Substitutions in an antibody Fv directed at a Streptacidiphilus protein of the nuclear transport factor 2 family

Target sequence: MNSSPGHPPDTLLPTPVRRLLDAVDRGDSDAFAELFGTDGVVDDWGRVFVGREQVRDWSDREFLGLNGRLTVHRWSTQPPPVLIVTIGTDGGYNGPSTLTFTLSPDGEGIDRMAMTD

Starting Fv, numbered sequentially along each chain: VH: QVQLVQSGAEVKKPGSSVKVSCKASGGSFSSNPYSWVRQAPGQGLEWMGGIYTLIDETNYAQKFQGRVTITADESTSTAYMELSSLRSEDTAVYYCARARGRFGAGNALAIWGQGTMVTVSS VL: DIQMTQSPSTLSASVGDRVTITCRASQSGGNNFAWYQQKPGKAPKLLIYKASSLASGVPSRFSGSGSGTEFTLTISSLQPDDFATYYCQQFKGGLYTFGGGTKVEIK

In silico complex, binder last:
Amino acid sequence: MNSSPGHPPDTLLPTPVRRLLDAVDRGDSDAFAELFGTDGVVDDWGRVFVGREQVRDWSDREFLGLNGRLTVHRWSTQPPPVLIVTIGTDGGYNGPSTLTFTLSPDGEGIDRMAMTD
Amino acid sequence: QVQLVQSGAEVKKPGSSVKVSCKASGGSFSSNPYSWVRQAPGQGLEWMGGIYTLIDETNYAQKFQGRVTITADESTSTAYMELSSLRSEDTAVYYCARARGRFGAGNALAIWGQGTMVTVSS
Amino acid sequence: DIQMTQSPSTLSASVGDRVTITCRASQSGGNNFAWYQQKPGKAPKLLIYKASSLASGVPSRFSGSGSGTEFTLTISSLQPDDFATYYCQQFKGGLYTFGGGTKVEIK
Repeated sequence: MNSSPGHPPDTLLPTPVRRLLDAVDRGDSDAFAELFGTDGVVDDWGRVFVGREQVRDWSDREFLGLNGRLTVHRWSTQPPPVLIVTIGTDGGYNGPSTLTFTLSPDGEGIDRMAMTD
Repeated sequence: QVQLVQSGAEVKKPGSSVKVSCKASGGSFSSNPYSWVRQAPGQGLEWMGGIYTLIDETNYAQKFQGRVTITADESTSTAYMELSSLRSEDTAVYYCARARGRFGAGNALAIWGQGTMVTVSS
Repeated sequence: DIQMTQSPSTLSASVGDRVTITCRASQSGGNNFAWYQQKPGKAPKLLIYKASSLASGVPSRFSGSGSGTEFTLTISSLQPDDFATYYCQQFKGGLYTFGGGTKVEIK
């Protein structure tokens, strides 16, 4: 597990994970959801949202719609990619999480983003 | 289902310290904050502080800053609260509690330990 | 620090009554607001989270409402199991703040 002050180095993160962090930094739920495919999944401690529409709706309701923010503390680029973060929202969940990613076979999108302890 | 099991009741003299444990069982030790909440006899609930074990970050209520130390040992799935310079006013039931970690639940304290009675008397 | 004013501190009610308890926070924490029930000798039990969501296993006669700085817990028809003390709680800035409590007593 890697760590450093500030952001993880861009060249060490898979492209869709970096784009996801960029979308979060801008508060862009559309860009966030677009990284997920037709069957892409956000898995919120076992509460599952499938497909771009459900992912966008979840983000608008519970994450980026509440000014969702991620502070990355540690990361691993070995499969599966993992980020240890603090999640911030205005009035929603606030606290740390482990983000685990399953990338699409072509490496261009996200098949699953799981949030766990 | 996760349960929080606390150490047994303690009787302490003024000026001493007490360290209460809170062990998570029946599930994984959570990255969500483990909070400590006390209740003096006949009184309300009072949040003392908490720890996010995943990132080892603590927050304390201003009233207890300097007297309380909250720690965790992930290898034993146990959180601890130590209160120093005890006075009779510290006689209370001490609870540990934590949130369920998920966006839909916010930070509400869903899981509570059974409480630990700490009596401070000479 | 956030100040939380919970009212009333005590109320007497009969089975079947509609009971309303109010909390006012000095600052808004959004909807990250909860209600707890506590019976003597027992740990608190979560009733309502995120201002209005019913916790698992909580009877539908309990409801929460409000936003910003004012929040209300309602018991639509009080039952014998509901005589207890109730606490509101806000989460803001990494800190939990509880209200002073409302003891619901049998009339």

All structures and binding outcomes described here were computed, and none was measured.

(1) Heavy-chain I55→S + G106→D was predicted to bind much worse than the starting baseline. Heavy-chain I55, in CDR-H2, had packed against the target's H73 and P96, while G106, in CDR-H3, had grazed the target's G92 and Y93. The variant could not be placed reliably. Lost hydrophobic contact or a charged group in a tight space could each have been responsible.

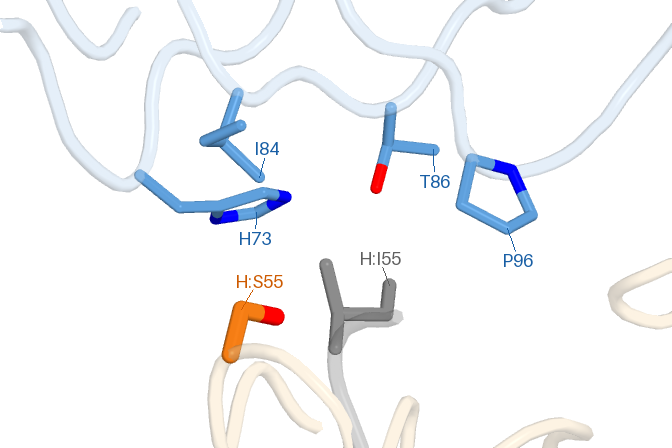
Heavy-chain I55→S near target H73, I84, T86 and P96, with the old side chain gray, the new one orange and target residues blue. Each close-up shows one of several predicted models, with close polar atoms joined by dashes; some don't hold up in repeat predictions, and the text doesn't count them.

(2) Heavy-chain F29→W was expected to leave affinity about unchanged. Neither aromatic side chain made a steady contact with the target from this CDR-H1 position, and the baseline was retained.

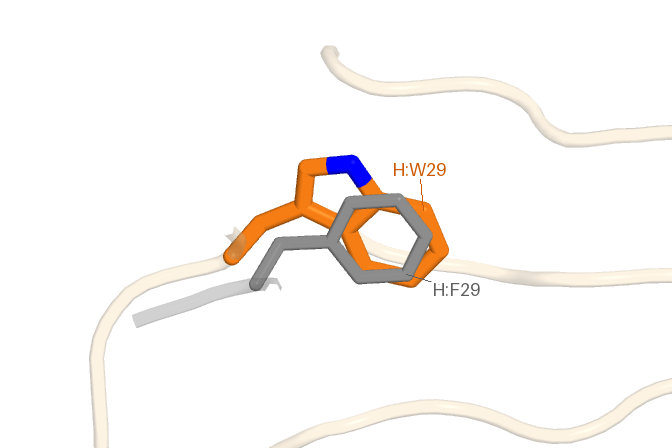
Heavy-chain F29→W, with no target residue close enough to be drawn.

(3) A large reduction in affinity was expected from heavy-chain F103→Y + light-chain N31→Y. Heavy-chain F103 had sat among the target's D44, W45, W58, E62, F63, I87, Y93 and M115, its backbone hydrogen-bonded to D44. Light-chain N31 had only brushed target G91. No dependable complex emerged. A hydroxyl may have suited the largely hydrophobic pocket poorly, although the light-chain substitution could also have contributed.

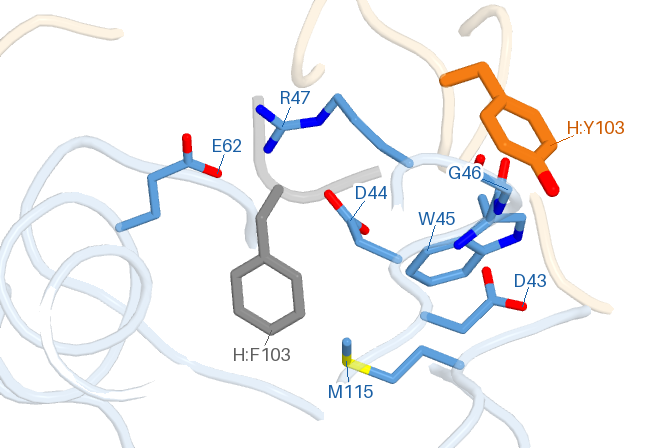
Heavy-chain F103→Y, laid onto the earlier pose, near target D44, W45, E62 and M115.

(4) On its own, heavy-chain Y52→H was predicted to be very harmful. The tyrosine had lain against the target's G95 and P96, whereas histidine reached only P96, and heavy-chain F103 also lost contact with target Y93. The smaller, more polar ring probably covered this glycine–proline surface less well.

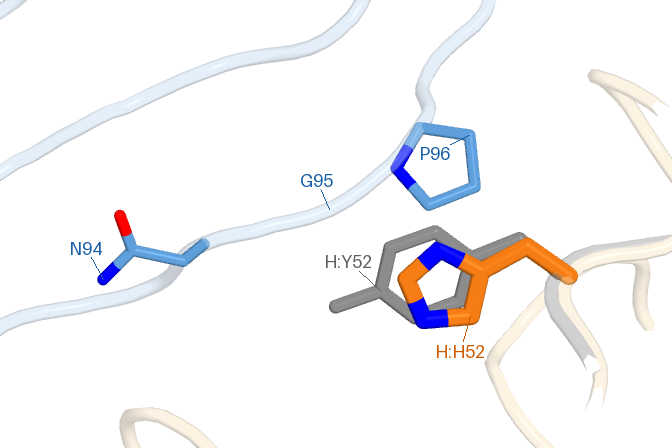
Heavy-chain Y52→H beside target N94, G95 and P96.

(5) With heavy-chain S31→R + N32→Y, the Fv was predicted to bind far worse. Heavy-chain S31 had touched and hydrogen-bonded to the target's D117, which N32 had barely reached. Arginine might in principle pair with that aspartate, but the modelled position of the variant was uncertain. Two larger side chains may have crowded this edge of the interface.

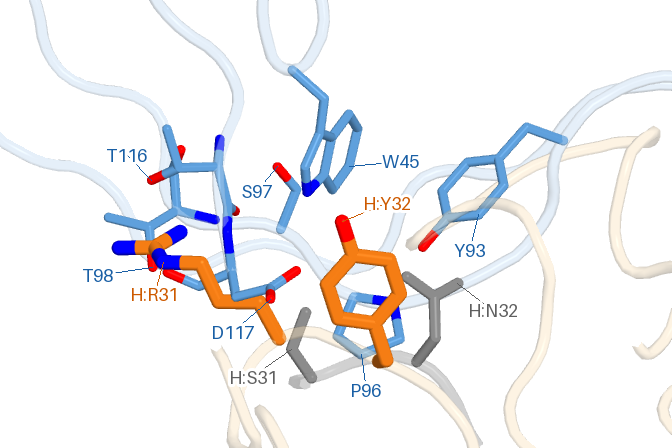
Heavy-chain S31→R + N32→Y, laid onto the earlier pose, near target W45, Y93, P96 and D117.

(6) Heavy-chain R102→F was expected to reduce affinity sharply. The arginine had rested on the target's W45, and phenylalanine touched both W45 and D44. However, heavy-chain G101 lost its backbone hydrogen bond to target W45, heavy-chain F103 left target Y93, and light-chain N32 lost its backbone hydrogen bond to target G91. The rigid ring apparently gained local contact at the cost of shifting its neighbours.

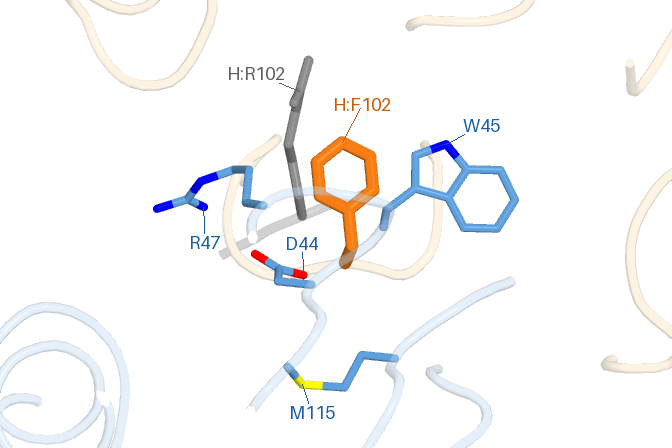
Heavy-chain R102→F near target D44, W45, R47 and M115.

(7) Light-chain G30→Y was predicted to be helpful. Glycine at this CDR-L1 position had scarcely met the target's G91, whereas tyrosine packed against both D90 and G91. A broad ring lying on this loop plausibly added enough contact to outweigh the loss of packing between heavy-chain F103 and target Y93. This design became the baseline.

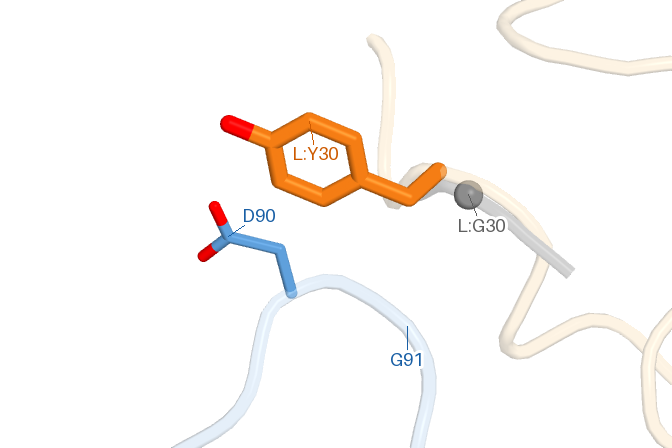
Light-chain G30→Y beside target D90 and G91.

(8) Heavy-chain N32→I + G101→R was predicted to be harmless, though of no benefit. In the new baseline, heavy-chain N32 had hydrogen-bonded to the target's Y93 and D117, while isoleucine merely grazed D117. Heavy-chain R101 replaced glycine's backbone hydrogen bond to target W45 with packing on W45 and D117 and a salt bridge to D117. Heavy-chain R102 also came near the like-charged target R47. Gains and losses may have cancelled, and neither substitution was kept.

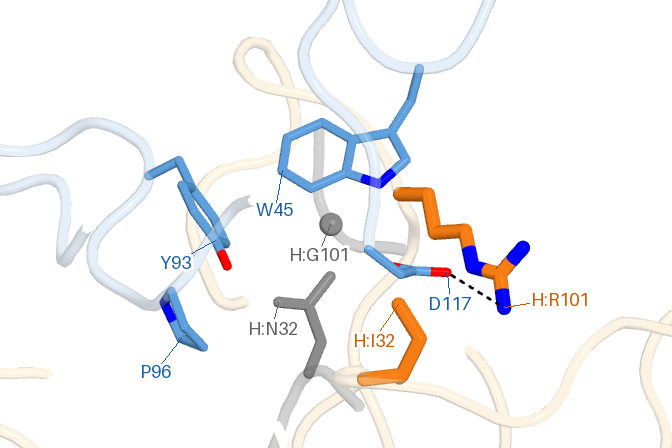
Heavy-chain G101→R + N32→I near target W45, Y93, P96 and D117.

(9) The design carrying heavy-chain F29→Y + I55→P was predicted to bind much worse. Heavy-chain Y29 firmed up a marginal contact with target D117, but P55 kept only target H73 and lost P96. Heavy-chain Y52 also left target P96, and heavy-chain L54 lost both its backbone hydrogen bond to target R74 and its packing on S97. These losses suggested that proline had distorted CDR-H2, although it was not tested alone.

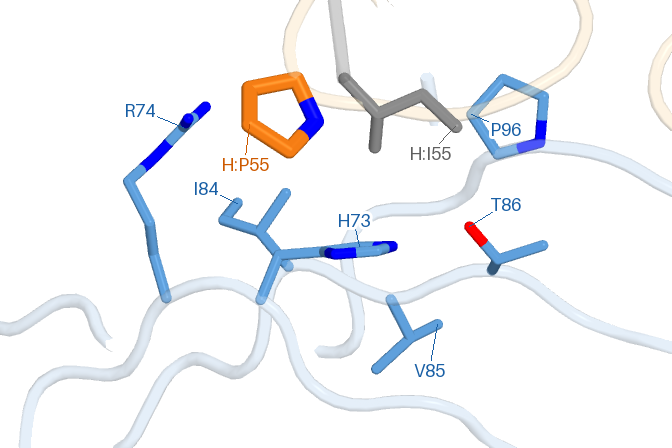
Heavy-chain I55→P near target H73, R74, I84 and P96.

(10) Heavy-chain G106→A was expected to reduce affinity greatly. Glycine had only skimmed the target's G92 and Y93, yet one added methyl group left the complex without a reliable arrangement. Such light contacts did not explain the effect. CDR-H3 may have needed glycine's small size or backbone freedom, which would also fit the result with aspartate in design 1.

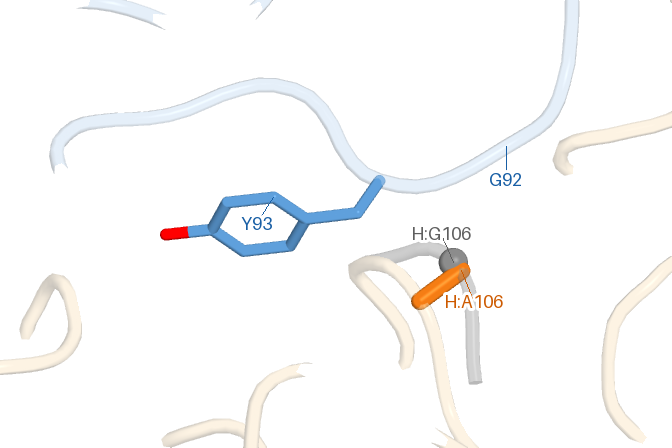
Heavy-chain G106→A, laid onto the earlier pose, beside target G92 and Y93.

(11) Heavy-chain Y52→G + N107→S was predicted to be strongly harmful, and no trustworthy complex was obtained. The pair removed the ring covering the target's G95 and P96 and shortened the side chain that had packed on target N94 and hydrogen-bonded to its backbone. Design 4 made the missing tyrosine a likely cause, but the share due to heavy-chain position 107 remained unknown.

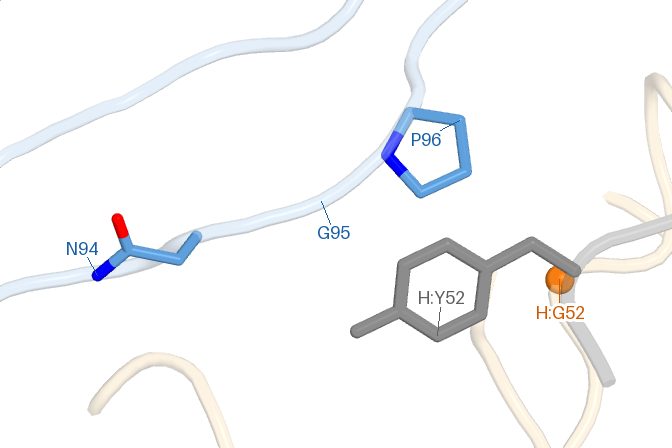
Heavy-chain Y52→G, laid onto the earlier pose, beside target N94, G95 and P96.

(12) Heavy-chain G101→L + F103→M was expected to enhance affinity. Leucine packed on the target's W45 and Y93, in place of glycine's backbone hydrogen bond to W45. Methionine kept the backbone hydrogen bond to target D44 and most of the pocket contacts, giving up W45 and gaining Y93. Heavy-chain R102 now lay close to target R47. A flexible hydrophobic side chain in the pocket and another at its rim may have fitted well together, but neither could be credited alone. Both joined light-chain Y30 in the baseline.

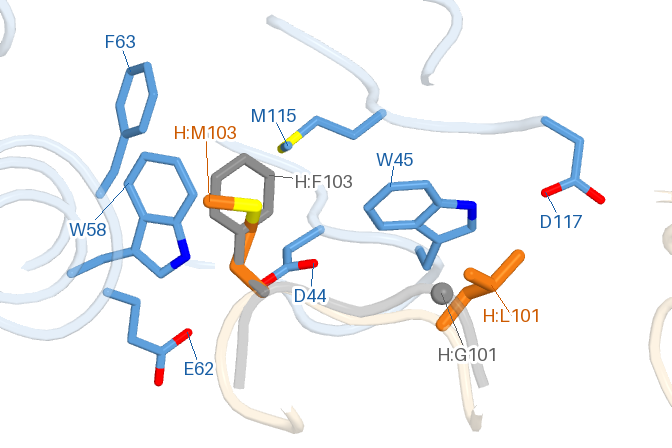
Heavy-chain F103→M + G101→L among target D44, W45, W58, E62, F63 and M115.

(13) No appreciable change in affinity was expected from heavy-chain R102→G. The arginine had packed against the target's R47 despite their like charges, while glycine only brushed the target's D44, W45 and Y93. Light-chain F91 gained packing on target N94, and heavy-chain L101 lost it on target Y93. Relief of repulsion may have balanced the lost contacts, and the baseline kept its arginine.

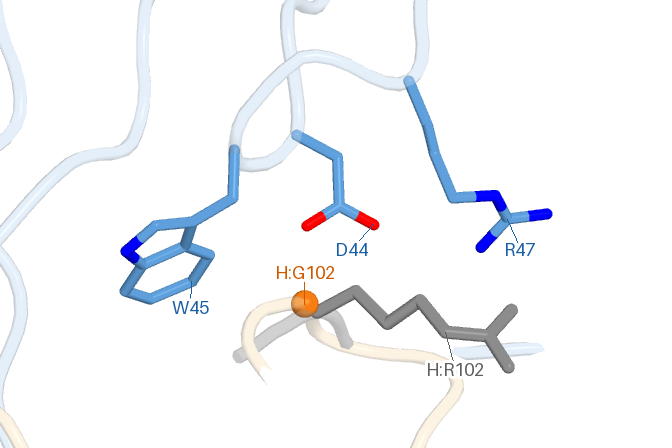
Heavy-chain R102→G near target D44, W45 and R47.

(14) Heavy-chain G104→H + light-chain F91→Q was predicted to bind far worse. Histidine retained glycine's backbone hydrogen bond to the target's E62, packed on E62 and R47, and hydrogen-bonded to R47. Light-chain position 91 barely reached target N94 before or after. In CDR-L1, N31 gained a backbone hydrogen bond to target G91 and packing on N94, but Y30 lost packing on target D90 and N32 lost it on G91. This rearrangement may have been costly, though the contacts did not clearly explain so large an effect or identify the substitution responsible.

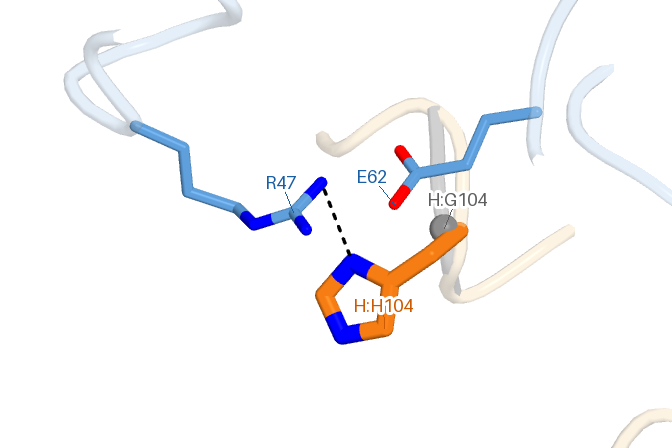
Heavy-chain G104→H beside target R47 and E62.

(15) Heavy-chain G104→D was expected to enhance affinity. In place of glycine's backbone hydrogen bond to the target's E62, aspartate packed against R47 and E62 and formed a salt bridge with R47. That attraction probably outweighed the nearby negative charge of E62, and may have eased the repulsion between target R47 and heavy-chain R102. The substitution was kept.

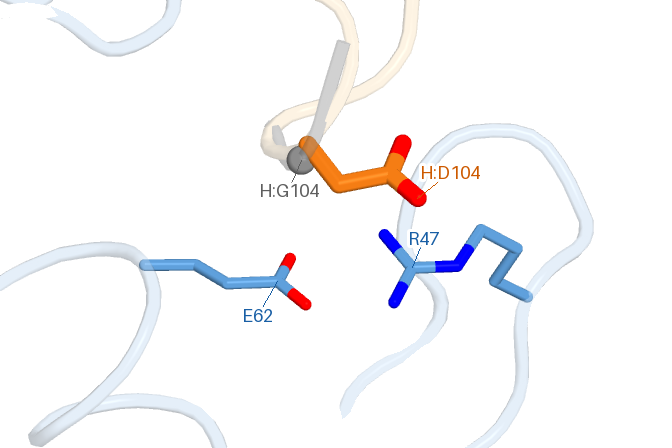
Heavy-chain G104→D beside target R47 and E62.

Design 15 was the best overall and was predicted to bind far better than the starting Fv, with a confidently modelled interface. It carried light-chain G30→Y and heavy-chain G101→L + F103→M + G104→D.

Final Fv: VH: QVQLVQSGAEVKKPGSSVKVSCKASGGSFSSNPYSWVRQAPGQGLEWMGGIYTLIDETNYAQKFQGRVTITADESTSTAYMELSSLRSEDTAVYYCARARLRMDAGNALAIWGQGTMVTVSS VL: DIQMTQSPSTLSASVGDRVTITCRASQSGYNNFAWYQQKPGKAPKLLIYKASSLASGVPSRFSGSGSGTEFTLTISSLQPDDFATYYCQQFKGGLYTFGGGTKVEIK

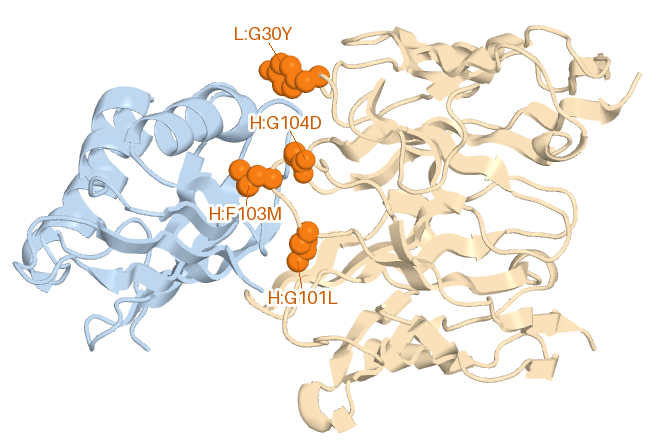
The final complex, with the target pale blue, the binder pale orange and side chains that differ from the start shown as orange spheres.

The predictions favored an interface centred on CDR-H3. Heavy-chain position 103 suited a hydrophobic side chain in the pocket lined by the target's W58, F63, I87 and M115, with its backbone bonded to target D44. Methionine there, paired with heavy-chain L101 against target W45 and Y93, was preferred. Heavy-chain 104 favored an acid facing target R47, and 106 favored glycine. In CDR-H2, the best design kept Y52, L54 and I55 around target P96, while heavy-chain N107 held target N94. The light chain benefited from tyrosine at position 30 over target D90 and G91.

The predictions most clearly disfavored histidine at heavy-chain 52, phenylalanine at 102 and even alanine at 106. Heavy-chain serine or proline at 55, tyrosine at 103 and bulky residues at 31 and 32 together also merited caution, although each appeared only in paired substitutions.